# Side-chain swaps in an antibody against a bacterial S4 domain protein

The target is a bacterial RNA-binding protein containing an S4 domain, and the sequence used may cover only part of it.

Target sequence: MSTAKPTAKATAAEKIEIRADPIELTQLLKFAGLFESGGEAKHAINNGAVTVNGAVETAARKKILHGDVISCAGQTLVVKSLSK

The binder is an antibody Fv, numbered sequentially along each chain.

Starting design: VH: EVQLVESGGGLVQPGGSLRLSCAASGFKDDDYRMHWVRQAPGKGLEWVAAIFEDGATTYYADSVKGRFTISADTSKNTAYLQMNSLRAEDTAVYYCSRPGKHGALSVWGQGTLVTVSS VL: DIQMTQSPSSLSASVGDRVTITCRASQDVFKFLAWYQQKPGKAPKLLIYSASNLASGVPSRFSGSRSGTDFTLTISSLQPEDFATYYCQQLLSPPFTFGQGTKVEIK

Backbone model:
Amino acid sequence: MSTAKPTAKATAAEKIEIRADPIELTQLLKFAGLFESGGEAKHAINNGAVTVNGAVETAARKKILHGDVISCAGQTLVVKSLSK
Amino acid sequence: EVQLVESGGGLVQPGGSLRLSCAASGFKDDDYRMHWVRQAPGKGLEWVAAIFEDGATTYYADSVKGRFTISADTSKNTAYLQMNSLRAEDTAVYYCSRPGKHGALSVWGQGTLVTVSS
Amino acid sequence: DIQMTQSPSSLSASVGDRVTITCRASQDVFKFLAWYQQKPGKAPKLLIYSASNLASGVPSRFSGSRSGTDFTLTISSLQPEDFATYYCQQLLSPPFTFGQGTKVEIK
């Protein structure tokens, strides 16, 4: 299947590398340095401040996979799993 | 160094349209991030719209939602604010601003005045 | 929407004074708070990001702090060039709202 993919080069979203997916959303946000604690991250998620793949996510333990796109605090992170 | 220059402001009647441009120089490739912030004469700052680094994720203030559209064309190093159904309360100086990686608005243009009046 | 309430709306102070401006968020915004300075006829200038980090080129007399949902901008020794209006902005979630501003006048 050949599709003309949009140029990924037009996207400047930051990549965040994790050892292996899945990772819980709260753990990812803490690992990325957006929050100092899991409790802060959980609070922000529960209050609708975080999106996963363009949709507001309120489940703090949401499993995040390779290729997922996370937005919070005006920042967008693309998850890259090193285990693939 | 990154510089931003707004253009496209002017006088328009209520119900009219204008398109603002924000030309960036010193731009690193493929970074779509831009905000629009406005300031009515003698008033404070009001955040209007943002486009995120993917060039597709956009957000708007409730006061402009459905009437304004933010977009960006990285091949021209330019962001846009399409303003439709303009109202008198949209009269303001419009700034484009580029956030740093921390999210705060690090680089500002000098602003372009939009006047909506009969 | 998260409201940002600044106080005072204006103040007058002498050169050399310690000046504090506060900003309260209607919900927790964690560290995602910026401070800006705006002089008449000019675009705003970033002073502080992430509640307490000094932006590049900003004099060390400026500092920011956070206690819960309360944020403070401090000018440790006011200078004549600090005559301006100061704004806070929350950057946790859109709409990325500003406070109403605090005008600082020098006696």
């Amino acid at each position: 299947m050949s599709t003309a993919k949009p140029t990924a080069k037009a996207t400047a979203a930051e990549k965040i590398e994790i050892r292996a997916d899945p990772i819980e959303l709260t753990q990812l946000l803490k690992f990325a340095g957006l929050f100092e604690s899991g409790g802060e991250a959980k609070h922000a998620i529960n209050n609708g401040a975080v999106t996963v793949n363009g949709a507001v996510e309120t489940a703090a333990r949401k499993k995040i996979l390779h290729g997922d796109v996370i937005s919070c605090a005006g920042q967008t992170l693309v998850v890259k799993s090193l285990s693939k | 160094e990154v510089q931003l220059v707004e253009s496209g402001g002017g006088l328009v009647q209520p119900g009219g349209s204008l398109r603002l441009s924000c030309a960036a120089s010193g731009f690193k490739d493929d970074d779509y991030r831009m905000h629009w912030v406005r300031q009515a004469p003698g008033k404070g700052l009001e955040w209007v719209a943002a486009i995120f680094e993917d060039g597709a994720t956009t957000y708007y203030a409730d006061s402009v939602k459905g009437r304004f559209t933010i977009s960006a064309d990285t091949s021209k190093n330019t962001a846009y604010l399409q303003m439709n159904s303009l109202r008198a309360e949209d009269t303001a100086v419009y700034y484009c601003s580029r956030p740093g990686k921390h999210g705060a608005l690090s680089v500002w243009g000098q602003g372009t005045l939009v006047t909506v009046s009969s | 929407d998260i409201q940002m309430t600044q106080s005072p709306s204006s103040l007058s102070a002498s050169v050399g004074d310690r000046v504090t401006i506060t900003c309260r968020a209607s919900q927790d915004v964690f560290k995602f708070l910026a401070w800006y300075q705006q002089k008449p006829g000019k675009a705003p200038k970033l002073l502080i990001y992430s509640a307490s980090n000094l932006a590049s080129g900003v004099p060390s007399r400026f500092s920011g702090s956070r206690s819960g949902t309360d944020f403070t901008l401090t000018i440790s020794s006011l200078q004549p060039e600090d005559f301006a209006t100061y704004y806070c902005q929350q950057l946790l979630s859109p709409p990325f709202t500003f406070g109403q501003g605090t005008k600082v006048e020098i006696k």

The site includes a loop at G33, L34 and F35, a helical face bearing E40, H43 and A44, and loop residues A49 and A73. The light chain covers these, while the heavy chain meets target A12, A13 and T76.

All structures and binding effects here are computed, and none has been measured. Each step alters the template, meaning the best design so far.

## Step 1: heavy-chain Y to W at position 32, light-chain F to M at position 30

Heavy-chain Y32 grazes target T11. Light-chain F30, in CDR-L1, rests against target F35, E40, H43 and A44. If these swaps were the only differences from the template, would binding stay the same?

Prediction: No, it would fall sharply. The variant cannot be placed reliably on the target. Flexible methionine may be a poor substitute for a flat ring, but either swap could be responsible.

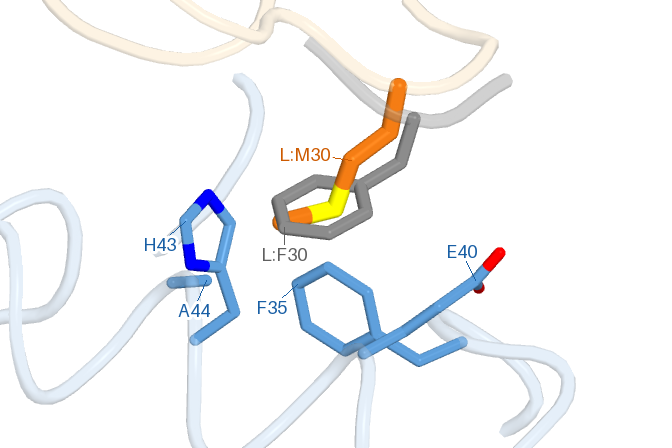
Light-chain F to M at position 30 beside target F35, E40, H43 and A44, with the old side chain gray, the new one orange and target residues blue. Only one of the repeated predictions is pictured each time, with dashes for its possible hydrogen bonds; the discussion ignores those that don't recur across predictions.

## Step 2: heavy-chain D to F at position 30, light-chain L to Y at position 92

Heavy-chain D30 brushes target K9 through A12. Light-chain L92, in CDR-L3, lies against target A49 and forms a backbone-to-backbone hydrogen bond with target A73. How does this pair rate for binding?

Prediction: Very harmful, most likely. No dependable complex emerges. Tyrosine might crowd the backbone pairing, though the lost heavy-chain charge could also matter.

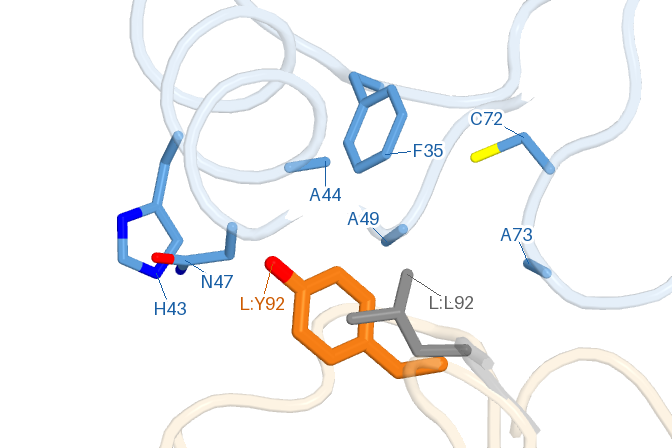
Light-chain L to Y at position 92, with target residues including F35, A49 and A73.

## Step 3: heavy-chain G to P at position 103, light-chain L to G at position 92

Heavy-chain G103, in CDR-H3, only just reaches target A73, the backbone partner of light-chain L92. Might this variant be expected to bind more poorly?

Prediction: Yes, much poorer binding is expected. Its placement is uncertain. Proline restricts one loop while glycine loosens another and removes a hydrophobic side chain, so either could disturb the fit around target A73.

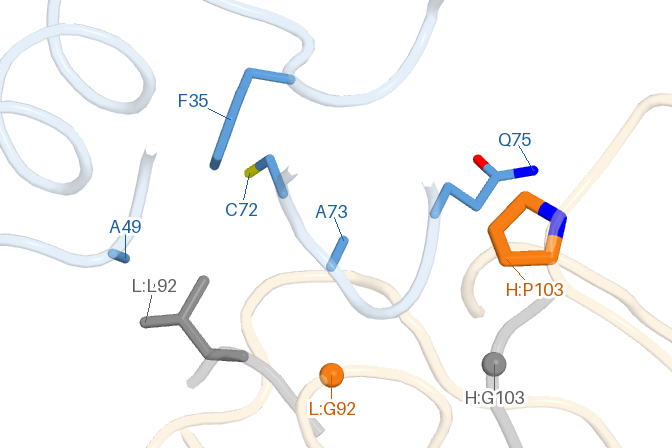
Light-chain L to G at position 92 and heavy-chain G to P at position 103, near target A49, A73 and Q75.

## Step 4: light-chain K to T at position 31 and S to W at position 93

Light-chain K31 hydrogen-bonds to the backbone of target G33, and light-chain S93 skims target A49. Is this variant the better binder?

Prediction: No, it is predicted to be worse. The model settles on no clear arrangement. Threonine may be too short to reach target G33, or tryptophan too bulky near target A49.

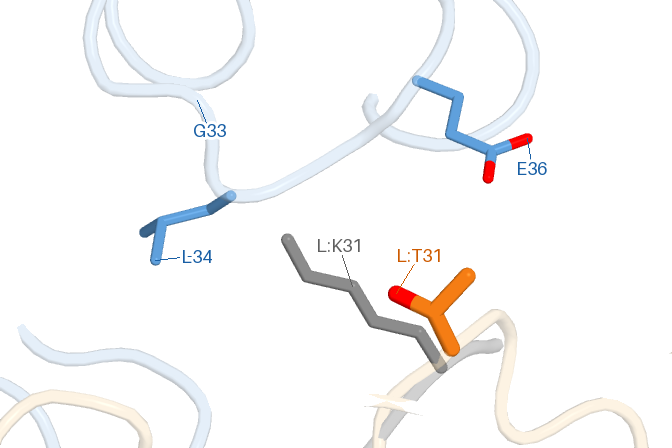
Light-chain K to T at position 31, beside target G33, L34 and E36.

## Step 5: light-chain F to L at position 32

Light-chain F32, in CDR-L1, nestles against target L34, F35 and A73. Which way does binding move with leucine?

Prediction: Steeply downward. No trustworthy complex is found, and this swap stands alone. Leucine is also hydrophobic, which suggests that the patch needs the size or flatness of a ring.

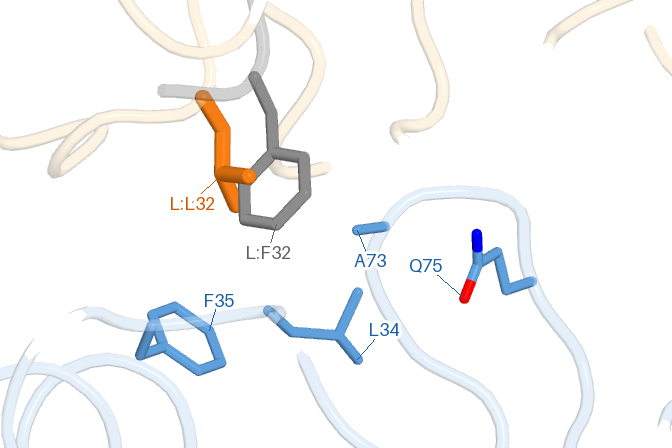
Light-chain F to L at position 32, among target L34, F35, A73 and Q75.

## Step 6: heavy-chain Y to L at position 32, light-chain L to M at position 92

Heavy-chain Y32 has faint contact with target T11, while light-chain L92 meets target A49 and A73. With only these differences from the template, would binding hold steady?

Prediction: No, it would drop greatly. The binding geometry is unresolved, so contacts offer no explanation. Methionine is a mild replacement for leucine, but its effect cannot be separated from the loss of the heavy-chain ring.

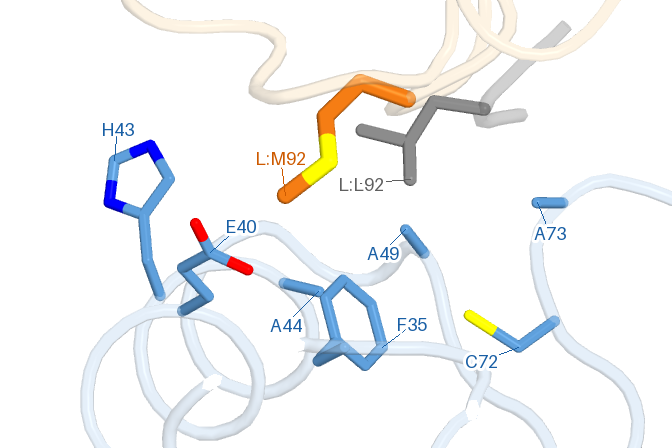
Light-chain L to M at position 92, with target residues including F35, A49 and A73.

## Step 7: heavy-chain K to R at position 101, light-chain F to Y at position 32

Heavy-chain K101, in CDR-H3, lightly touches target E14 and Q75. Light-chain F32 sits against target L34, F35 and A73. How should these swaps be rated?

Prediction: Beneficial, most likely, and the variant becomes the template. Light-chain Y32 keeps the ring's contacts and adds a hydrogen bond to the backbone of target L34. Heavy-chain R101 only brushes target A12 and Q75. The new bond is a plausible reason for the gain, although arginine may contribute.

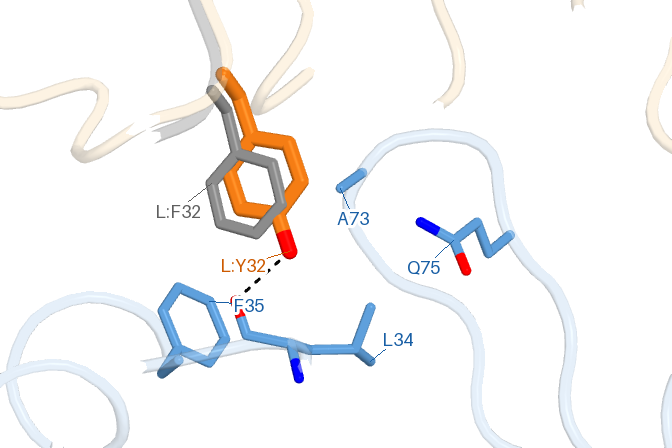
Light-chain F to Y at position 32, among target L34, F35, A73 and Q75.

## Step 8: light-chain Y to F at position 32 and L to F at position 92

Light-chain Y32 hydrogen-bonds to the backbone of target L34 and lies against L34, F35 and A73. Light-chain L92 now touches target F35 as well as A49 and A73. Should weaker binding be expected?

Prediction: Yes, far weaker. The variant has no reliable placement. Removing the hydroxyl rules out its bond, but the starting design docks with light-chain F32, so crowding by the new ring at position 92 is also a suspect.

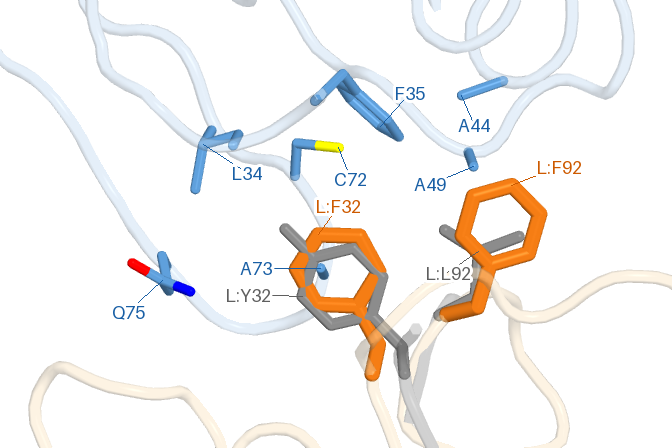
Light-chain Y to F at position 32 and L to F at position 92, near target L34, F35, A49 and A73.

## Step 9: heavy-chain F to N at position 52

Heavy-chain F52, in CDR-H2, leans on target G74. Does asparagine make a better binder?

Prediction: No, the two are predicted to be comparable, and the template stays. Asparagine makes no lasting contact with the target, so the ring's contact apparently contributes little.

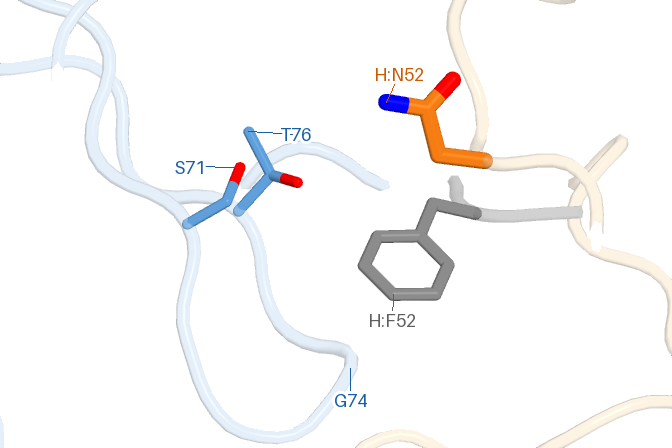
Heavy-chain F to N at position 52, near target S71, G74 and T76.

## Step 10: light-chain F to I at position 30

Light-chain F30 spans target F35, E40, H43 and A44. In which direction does isoleucine take binding?

Prediction: Far downward. Isoleucine still meets target F35 and E40 but loses H43 and A44. The binder shifts, and the backbone bond between light-chain L92 and target A73 disappears. A shorter, branched side chain seems unable to cover the helical face and hold the antibody in position.

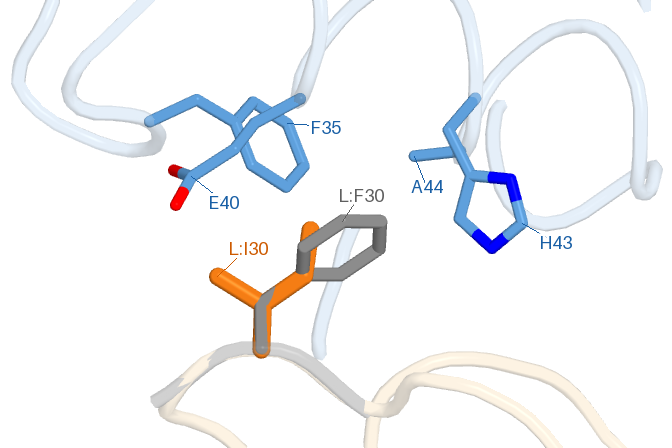
Light-chain F to I at position 30, beside target F35, E40, H43 and A44.

## Step 11: heavy-chain G to R at position 55

Heavy-chain G55, in CDR-H2, has no persistent contact with the target. If arginine here were the only change, would binding remain the same?

Prediction: Yes, about the same, so the template is kept. Arginine finds no stable partner either and probably points into solvent.

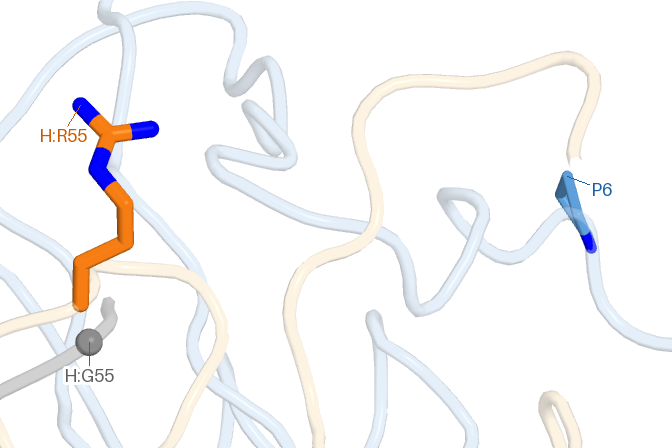
Heavy-chain G to R at position 55, with target P6.

## Step 12: light-chain L to T at position 91 and S to K at position 93

In CDR-L3, light-chain L91 grazes target A73 and G74, and light-chain S93 now rests on target A49. What is the verdict on this pair?

Prediction: Probably helpful, and both swaps enter the template. Light-chain T91 keeps the same faint contacts. Light-chain K93 stays against target A49 and adds a hydrogen bond to the backbone of N47. Lysine's long stem and terminal amine suit that double role, which may explain the gain, though neither swap is tested alone.

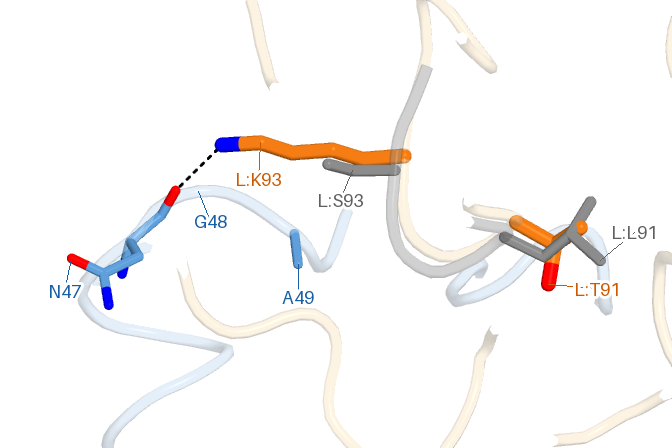
Light-chain S to K at position 93 and L to T at position 91, with target N47, G48 and A49.

## Step 13: light-chain Y to S at position 32 and T to D at position 91

Light-chain Y32 bonds to the backbone of target L34 and presses on F35 and A73. Light-chain T91 skims target A73 and G74. Might this variant bind less well?

Prediction: Yes, it should bind much less well. No convincing complex forms in the model. Serine retains a hydroxyl but lacks the ring's reach and surface, while aspartate puts a charge near a nonpolar loop. Either could be costly.

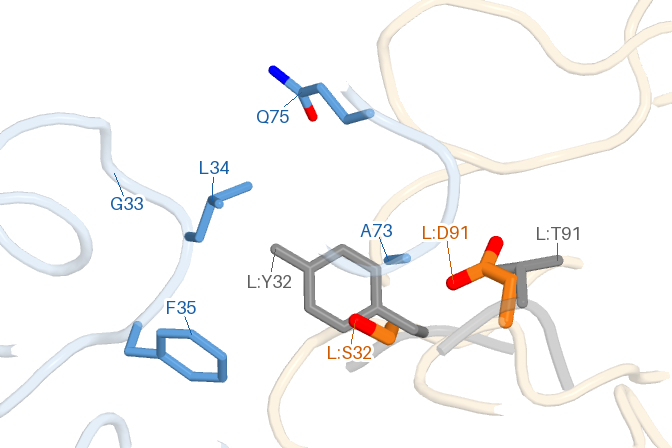
Light-chain Y to S at position 32 and T to D at position 91, near target L34, F35 and A73.

## Step 14: light-chain Y to W at position 32

Light-chain Y32 combines its bond to the backbone of target L34 with ring contacts to F35 and A73. Does tryptophan give the better binder?

Prediction: Yes, it is predicted to be better, and it joins the template. The bond to target L34 persists, presumably through the indole NH, and the ring lies against L34 and A73, though no longer F35. A broader aromatic surface that still donates a hydrogen bond seems to suit this patch.

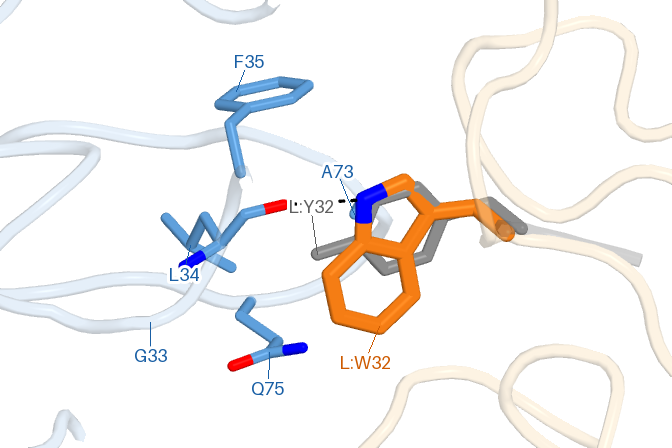
Light-chain Y to W at position 32, among target G33, L34, F35 and A73.

## Step 15: light-chain F to N at position 30

Light-chain F30 still covers target F35, E40, H43 and A44. Where does binding go with asparagine?

Prediction: Sharply downward. Asparagine touches target F35 and hydrogen-bonds to E40, but gives up H43 and A44. Light-chain K31 loses its bond to target G33, and light-chain R66 loses its salt bridge with target E40. As with isoleucine, removing the ring appears to unsettle neighboring interactions.

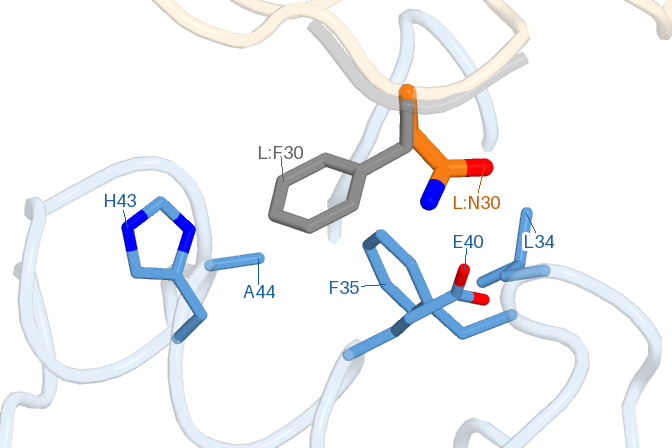
Light-chain F to N at position 30, beside target F35, E40, H43 and A44.

## The final design

The best design is the template from step 14, predicted to bind far better than the start and with a confidently modelled interface. It carries heavy-chain R101 and light-chain W32, T91 and K93.

Final design: VH: EVQLVESGGGLVQPGGSLRLSCAASGFKDDDYRMHWVRQAPGKGLEWVAAIFEDGATTYYADSVKGRFTISADTSKNTAYLQMNSLRAEDTAVYYCSRPGRHGALSVWGQGTLVTVSS VL: DIQMTQSPSSLSASVGDRVTITCRASQDVFKWLAWYQQKPGKAPKLLIYSASNLASGVPSRFSGSRSGTDFTLTISSLQPEDFATYYCQQTLKPPFTFGQGTKVEIK

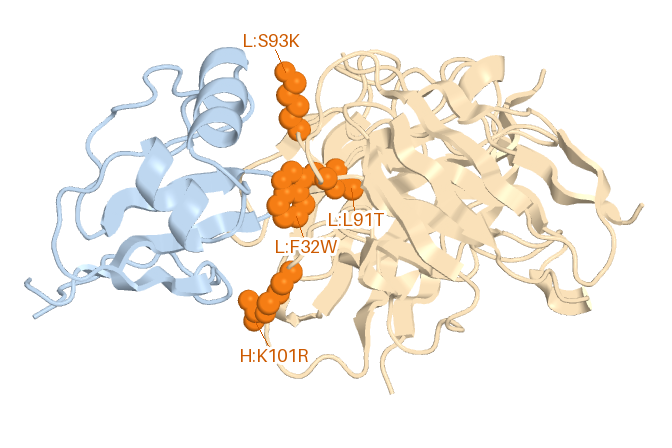
The whole final complex, with the target pale blue, the binder pale orange and side chains that differ from the start as orange spheres.

## What this target wants

The predictions favor an interface carried mainly by the light chain, with two aromatic anchors. Position 30 does best with phenylalanine across target F35 and the neighboring helix. Position 32 favors a large ring that can hydrogen-bond to the backbone of target L34, with tryptophan ahead of tyrosine.

Around these anchors, the favored design has light-chain K31 and K93 reaching the backbone at target G33 and N47, and framework R66 pairing with target E40. Light-chain L92 rests on target A49 and pairs its backbone with A73. Keeping it is prudent, since every variant replacing it fares far worse, although each also carries another swap.

On the heavy chain, D30, D31 and E53 meet target K9, A12 and T76 respectively, while the swaps at positions 52 and 55 make little predicted difference. Above all, the predictions argue against smaller, nonaromatic side chains at light-chain positions 30 and 32, even when they are hydrophobic or offer a new hydrogen bond.